The starting design is a 77-residue minibinder, modelled with its first helix and several strands resting against a largely helical patch of an anti-sigma factor antagonist from Nostocales. All structures and outcomes here are computed, not measured.

Target: MQAVVDYPKITVISPQGCLNATNALEFETNLTKALAKDGISILLVDLESVESIDSVGLMALVSALKLAQKLGKRFSLCSVSPSLKIIFELTQLDRVFEICERKPVFEAACLSMEEATTMAYA

Starting binder: GESEIIFRIADKDPKAYLILFIFILEKYEGKLEPRRIEEGGKVRKELIIRNLKNGEVYVFRKDKEKDIIEIRFFEIQ

This is the structural model for those sequences.
């Protein structure tokens, strides 16, 4: 017996350096394009290489969250540095965003779900 | 001549605070400067938002005992 299986599909965006006015529009566009693609159910933003974020960079993340909520898609952040954690804590955005510790842990959890599903149908 | 305005938002109304914070962000092309400060064995966390065009500064501090976020504004002029 075969069934249609809906796998979680993850897109990862890994910005680097300083998220500021020079690149925030491009960053926001990349997030919204990734969220808008058919077949994508999860967008993960890996902040490991982000050194700093200014107001427009933070607003790009908020805009992406709002779009993900409208599309019924999961939007998560990971690898948030101690400095960025202070920003999220004092803005209360840590109460709004889903934040996981590290990308490999998040991806491994999603991969294990795919492997379990594949075994069920093999 | 700097002036200081203290703005206090209760943690129990995060929707009102988020609206104010977004309003500040939308008006400013601003640098966000998180800081960890140690004084007398206590650790305090601050967020400084600095307007890059005019130098105006907002300083955010969370007072966990009173369940509020204190916002101080410094106007250069």
């Amino acid at each position: 017996m075969q069934a249609v299986v809906d796998y979680p599909k993850i897109t990862v965006i890994s910005p680097q350096g300083c998220l500021n006015a020079t690149n925030a529009l491009e960053f926001e566009t990349n997030l919204t394009k990734a969220l808008a693609k058919d077949g994508i159910s999860i967008l993960l933003v890996d902040l490991e290489s982000v050194e700093s974020i200014d107001s427009v960079g933070l607003m790009a993340l908020v805009s992406a969250l709002k779009l993900a909520q409208k599309l019924g898609k999961r939007f998560s952040l990971c690898s948030v540095s101690p400095s960025l954690k202070i920003i999220f804590e004092l803005t209360q955005l840590d109460r709004v965003f889903e934040i996981c510790e590290r990308k490999p842990v998040f991806e491994a959890a999603c991969l294990s779900m795919e492997e379990a599903t594949t075994m069920a149908y093999a | 001549g700097e002036s200081e305005i203290i703005f206090r938002i209760a943690d129990k109304d995060p929707k009102a605070y988020l609206i104010l914070f977004i309003f500040i962000l939308e008006k400013y092309e601003g640098k966000l400067e998180p800081r960890r400060i140690e004084e007398g064995g206590k650790v305090r966390k601050e967020l400084i938002i600095r307007n890059l065009k005019n130098g105006e500064v907002y300083v955010f501090r969370k007072d966990k005992e009173k369940d509020i976020i204190e916002i101080r504004f410094f106007e250069i002029q």

The binder's helix lays Leu18, Phe21, Ile22 and Leu25 across target Leu58, Met59, Leu93 and Val96. From the strands, Leu32, Pro34 and Leu47 cover the area around target Ile87, while binder Gly30 hydrogen-bonds to target Ser55. Each variant is made from, and compared with, the best design so far, called the reference.

Binder Pro14 rests on target Arg95, and binder Leu18 on target Val96. Should we expect P14L with L18H to leave binding intact, or change it?

Prediction: Leave it intact, so the reference stays. Leu14 adds target Gln92, and His18 hydrogen-bonds to the backbone of target Thr91, but these extra contacts bring no clear benefit.

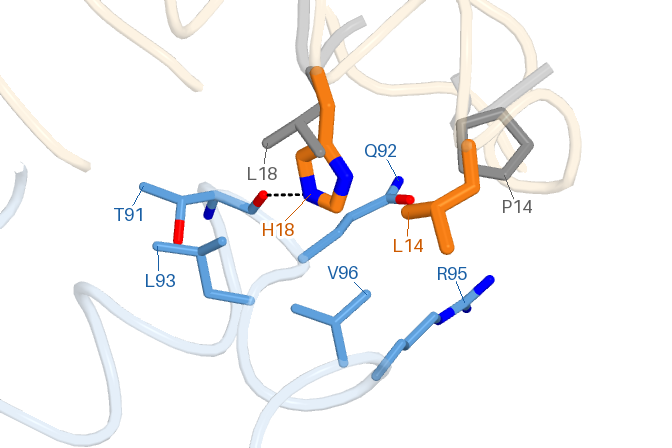
P14L and L18H near target Thr91, Arg95 and Val96, with old side chains gray, new ones orange and target residues blue. Each close-up shows one of several predicted models, with close polar atoms joined by dashes; the discussion ignores those that don't recur across predictions.

Binder Leu18 touches target Val96, while binder Phe21 meets target Leu58, Thr91 and Leu93. Does the L18H, F21L variant lose predicted affinity?

Prediction: No, it gains affinity and becomes the reference. His18 hydrogen-bonds to the target backbone at Thr91 and Gln92, and the smaller Leu21 gives up target Leu58. Less bulk may let the histidine settle against the backbone, though neither change is tested alone.

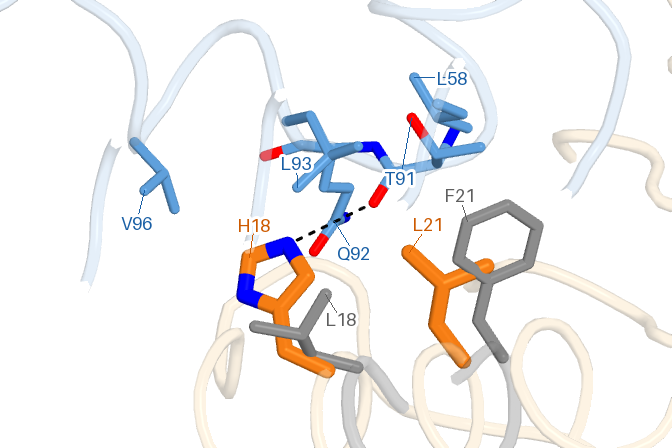
L18H and F21L beside target Leu58, Thr91, Gln92 and Leu93.

Binder Glu26 and Phe60 only graze target Met59 and Leu90, respectively. True or false: with E26G and F60Y, modelled binding falls below the reference.

Prediction: True, it binds less well. Gly26 has no lasting target contact, and Tyr60 still just brushes Leu90. Glycine may loosen the helix, or the new hydroxyl may suit its nonpolar neighbor poorly.

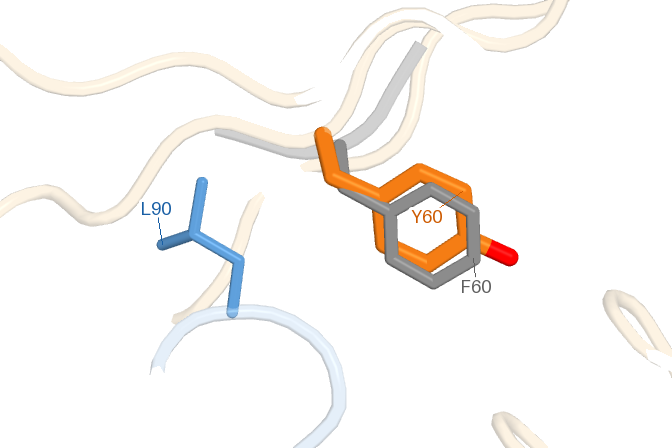
F60Y next to target Leu90.

Binder Arg36 skims target Ile86, while binder Lys45 leans on it and forms a salt bridge with target Glu89. Compared with the reference, does the R36W, K45R version have improved computed binding?

Prediction: No, binding declines sharply. The binder cannot be placed reliably, so its new contacts are unknown. Bulky tryptophan could crowd this edge, or arginine could fit the lysine's site poorly.

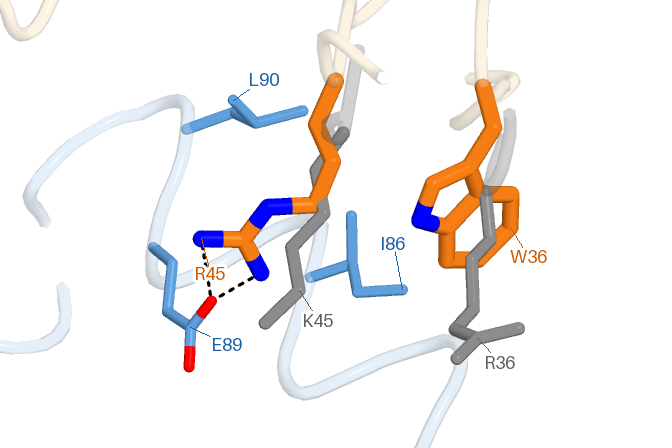
R36W and K45R with target Ile86, Glu89 and Leu90.

Binder Tyr17 hydrogen-bonds to the backbone of target Leu90, and binder Ile22 touches target Met59. After Y17F and I22F, is the binder expected to bind more or less avidly?

Prediction: More avidly, it seems, and both changes carry forward. Phe17 loses the hydrogen bond but stays against target Thr91 and Gln92, while Phe22 spans target Met59, Val62 and Leu93. Broader hydrophobic coverage is a plausible reason, though the credit belongs to the pair.

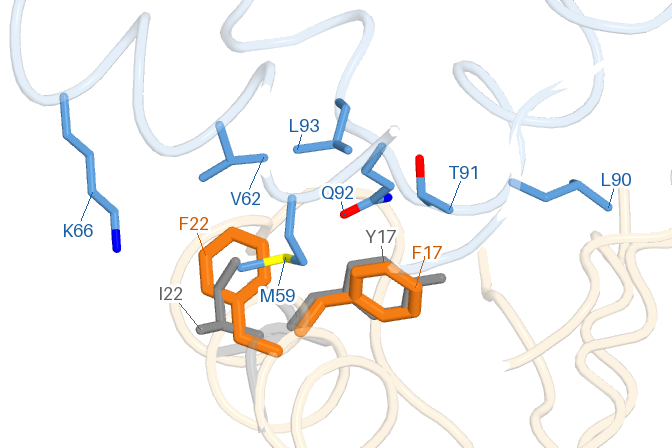
Y17F and I22F among target Met59, Val62, Leu90, Gln92 and Leu93.

Binder Pro34 nestles against target Ser83, Ile86 and Ile87. Does P34I make the binder stick better in the model?

Prediction: No, it makes binding much worse. Ile34 touches the same residues, but the salt bridge from binder Lys45 to target Glu89 disappears. Proline's compact ring may set the strands in a position that branched isoleucine disturbs.

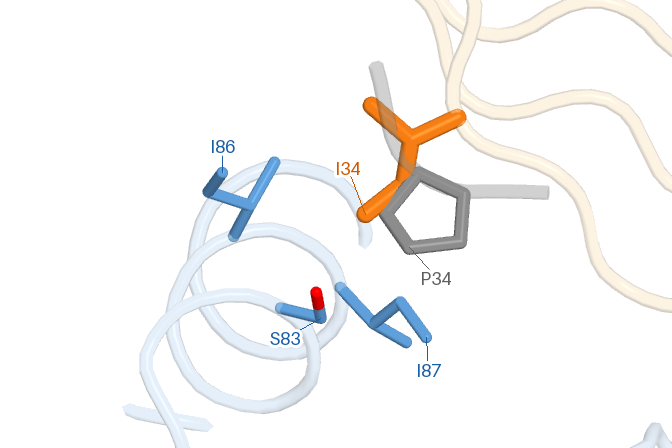
P34I against target Ser83, Ile86 and Ile87.

Binder Leu47 lies on target Ile87 and Leu90. Should we expect L47S to preserve binding, or change it?

Prediction: Change it, greatly for the worse. No dependable bound arrangement emerges. Small, polar serine probably cannot cover this hydrophobic patch as leucine does.

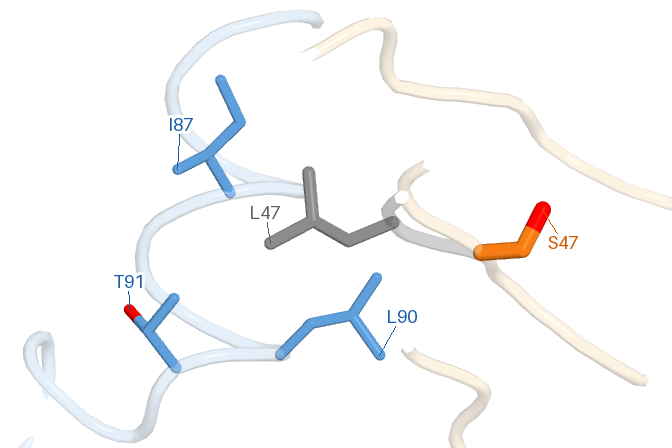
L47S near target Ile87, Leu90 and Thr91.

Binder His18 hydrogen-bonds to the target backbone at Thr91 and Gln92. Does the H18V variant lose computed affinity?

Prediction: Yes, a great deal is lost. Val18 touches only target Val96, and binder Phe22 slips off target Leu93. Valine's side chain cannot hydrogen-bond, which suggests that histidine's polar ring anchors the helix.

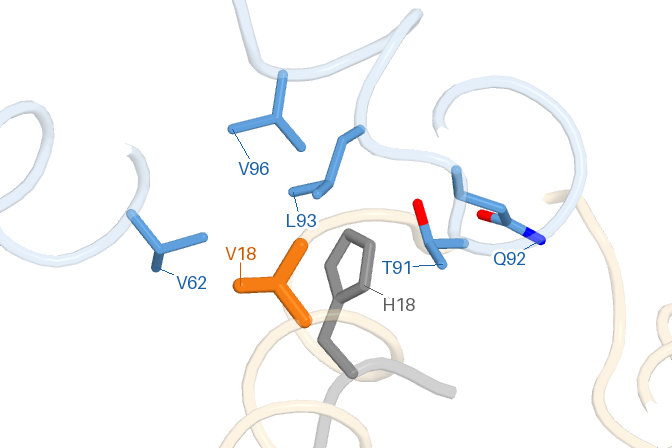
H18V with target Thr91, Gln92, Leu93 and Val96.

Binder Phe22 covers target Met59, Val62 and Leu93, and binder Pro34 meets target Ser83, Ile86 and Ile87. True or false: with F22E and P34A, predicted binding falls short of the reference.

Prediction: True, it binds less well. Glu22 forms a salt bridge with target Lys66 but leaves Val62 and Leu93, and Ala34 loses target Ile87. The charge pair apparently cannot repay the nonpolar contact lost across both sites.

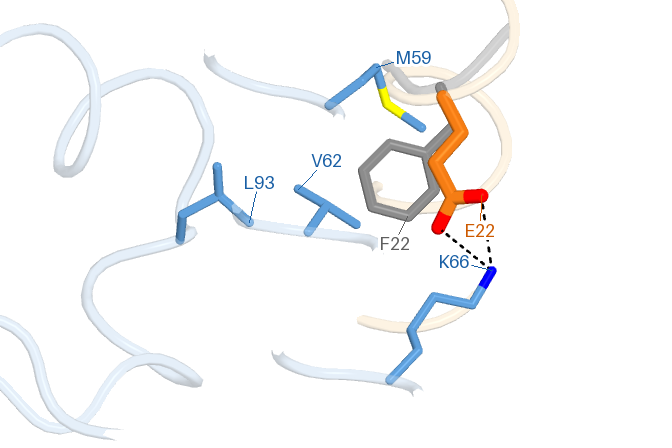
F22E beside target Met59, Val62, Lys66 and Leu93.

Binder Lys31 hardly reaches target Asp54. Does the K31R version improve on the reference's modelled binding?

Prediction: No, binding is on a par, and the reference stands. Arg31 keeps both the positive charge and the glancing contact.

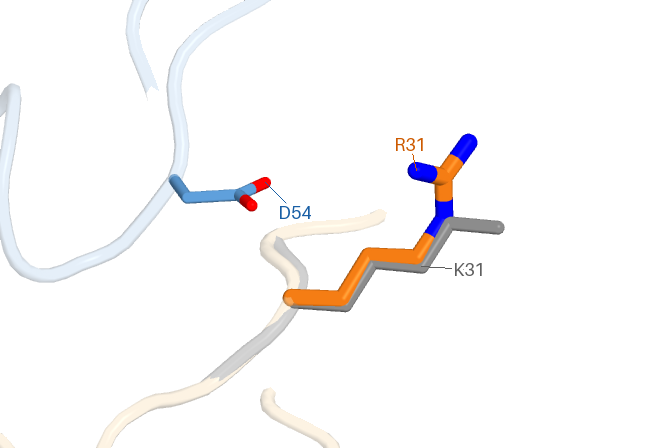
K31R near target Asp54.

Binder Leu25 sits against target Ser55 and Met59. After L25E, is predicted binding more or less avid?

Prediction: Less avid, it seems. Glu25 retains only Met59, and binder His18 loses its hydrogen bonds to the target backbone. A charge on this largely nonpolar face may shift the whole helix.

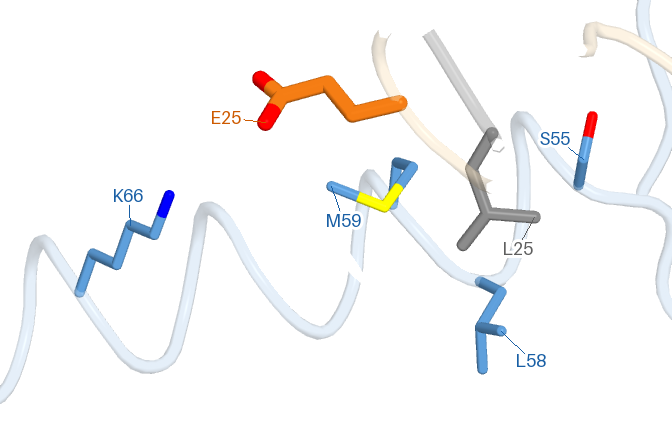
L25E with target Ser55, Leu58, Met59 and Lys66.

Binder Phe17 rests on target Thr91 and Gln92. Is F17R expected to make the binder stick better?

Prediction: No, it makes binding far worse. Arg17 makes a backbone hydrogen bond with target Gln92 and reaches Val96, but leaves Thr91, and binder His18 again loses its hydrogen bonds. An aromatic ring here probably helps hold that histidine in place.

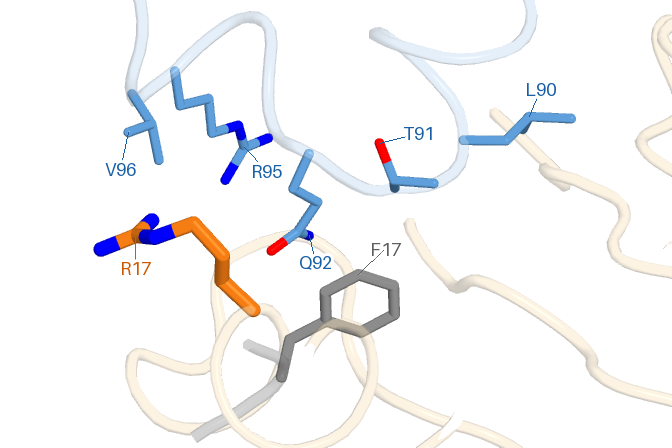
F17R among target Thr91, Gln92, Arg95 and Val96.

In the current reference, binder Pro14 touches target Gln92. Should we expect P14L alone to leave binding intact, or change it?

Prediction: Change it, for the better, giving a new reference. Leu14 reaches target Arg95 as well as Gln92, plausibly adding contact with their nonpolar stems. The same change brings no gain when paired with L18H in the starting design, so its value seems to depend on its neighbors.

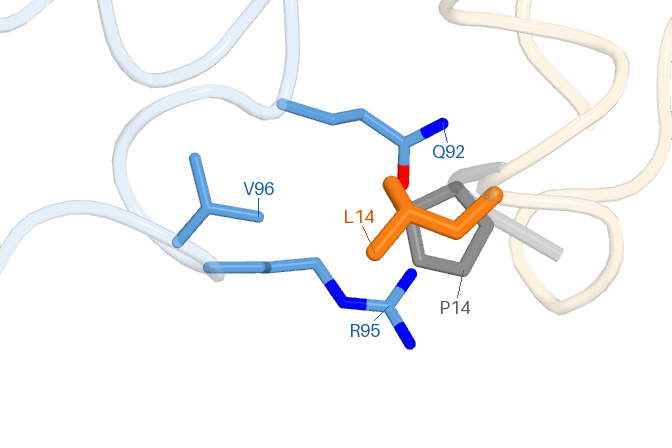
P14L beside target Gln92, Arg95 and Val96.

Binder Ser3 and Tyr58 make no consistent contact with the target. Does the S3P, Y58F variant lose modelled affinity?

Prediction: No, affinity is preserved, and the reference is unchanged. Both new residues remain off the interface. Binder Glu29 picks up target Val56, to no evident effect.

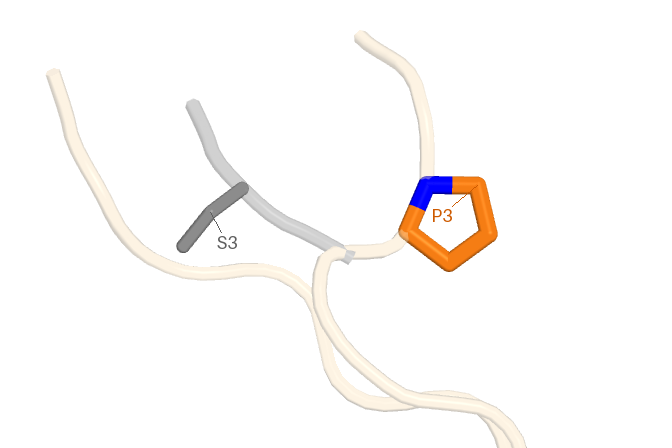
S3P, with the old binder laid onto the new pose and no target residue near enough to draw.

Binder Lys31 grazes target Asp54, and binder Ile69 contacts target Gln92. True or false: with K31H and I69L, computed binding is weaker than the reference's.

Prediction: False; it binds about as well, and neither change is kept. His31 stays peripheral, while Leu69 adds target Leu90. Binder Leu32 loses target Leu58, perhaps offsetting that gain.

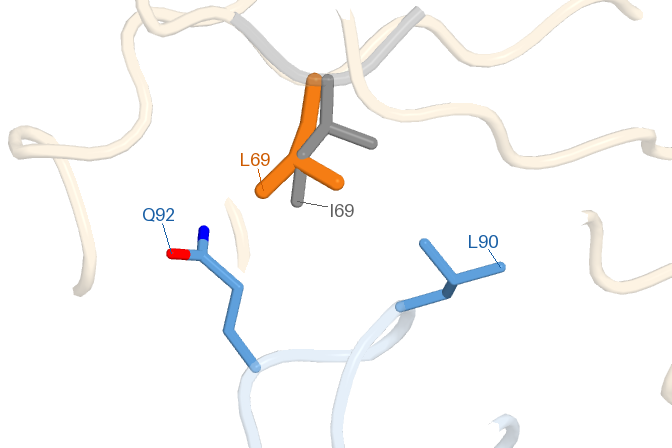
I69L near target Leu90 and Gln92.

Binder Glu39 has no regular partner on the target. Compared with the reference, does the E39A version have improved predicted binding?

Prediction: No, binding is on a par, so Glu39 stays. Alanine finds no partner either, which likely explains why the lost charge matters little.

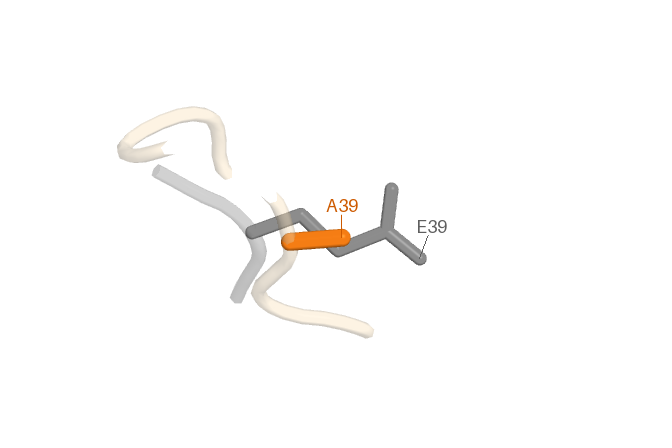
E39A, with no target residue close enough to show.

Binder Lys31 brushes target Asp54, and binder Phe60 now rests on target Leu90. After K31G and F60W, does the modelled binder bind more or less avidly?

Prediction: Much less avidly, it seems. Gly31 remains marginal, and Trp60 only skims target Leu90 and Thr91. The larger ring may fit badly, or glycine may slacken its strand; this pair cannot separate the two.

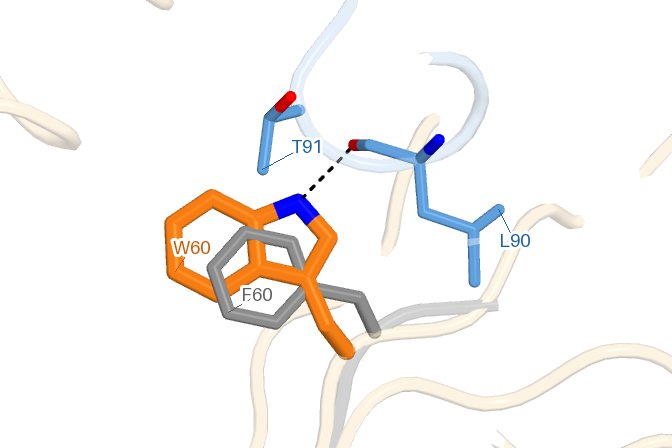
F60W beside target Leu90 and Thr91.

The best design carries P14L, Y17F, L18H, F21L and I22F. It is predicted to bind far better than the start, with a confidently modelled interface.

Final binder: GESEIIFRIADKDLKAFHILLFFILEKYEGKLEPRRIEEGGKVRKELIIRNLKNGEVYVFRKDKEKDIIEIRFFEIQ

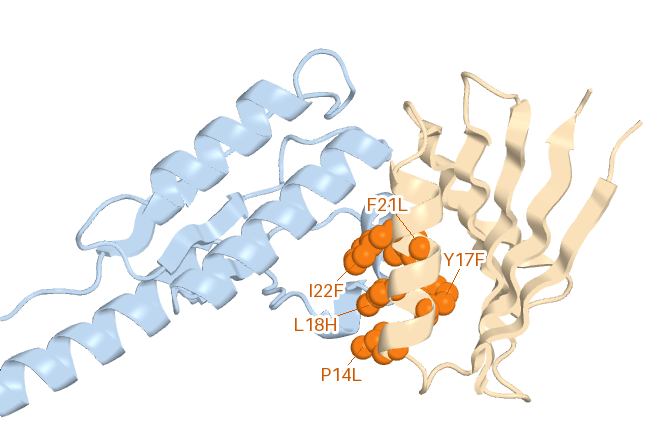
The whole final complex, with the target pale blue, the binder pale orange and side chains that differ from the start as orange spheres.

Against this target, the predictions favor a mostly hydrophobic face with a few well-placed polar anchors. On the binder's helix, that means leucine at 14, an aromatic ring at 17, and histidine at 18 to hydrogen-bond with the backbone of target Thr91. Nonpolar Leu21, Phe22 and Leu25 complete that face, together covering target Met59, Val62 and Leu93.

On the binder's strands, the predictions favor compact Pro34 and hydrophobic Leu47 against target Ile86, Ile87 and Leu90. The best design also retains Lys45 opposite target Glu89 and Phe60 on target Leu90, neither varied alone, along with the untested Gly30 and Leu32 at target Ser55. Binder positions 3, 39 and 58 tolerate the changes tried, and 31 accepts arginine or histidine.

The changes to avoid in the binder are arginine at 17, valine at 18, glutamate at 25, isoleucine at 34 and serine at 47. Paired changes also cast doubt on glutamate at 22, alanine at 34, bulkier residues at 36, 45 and 60, and glycine at 26 or 31.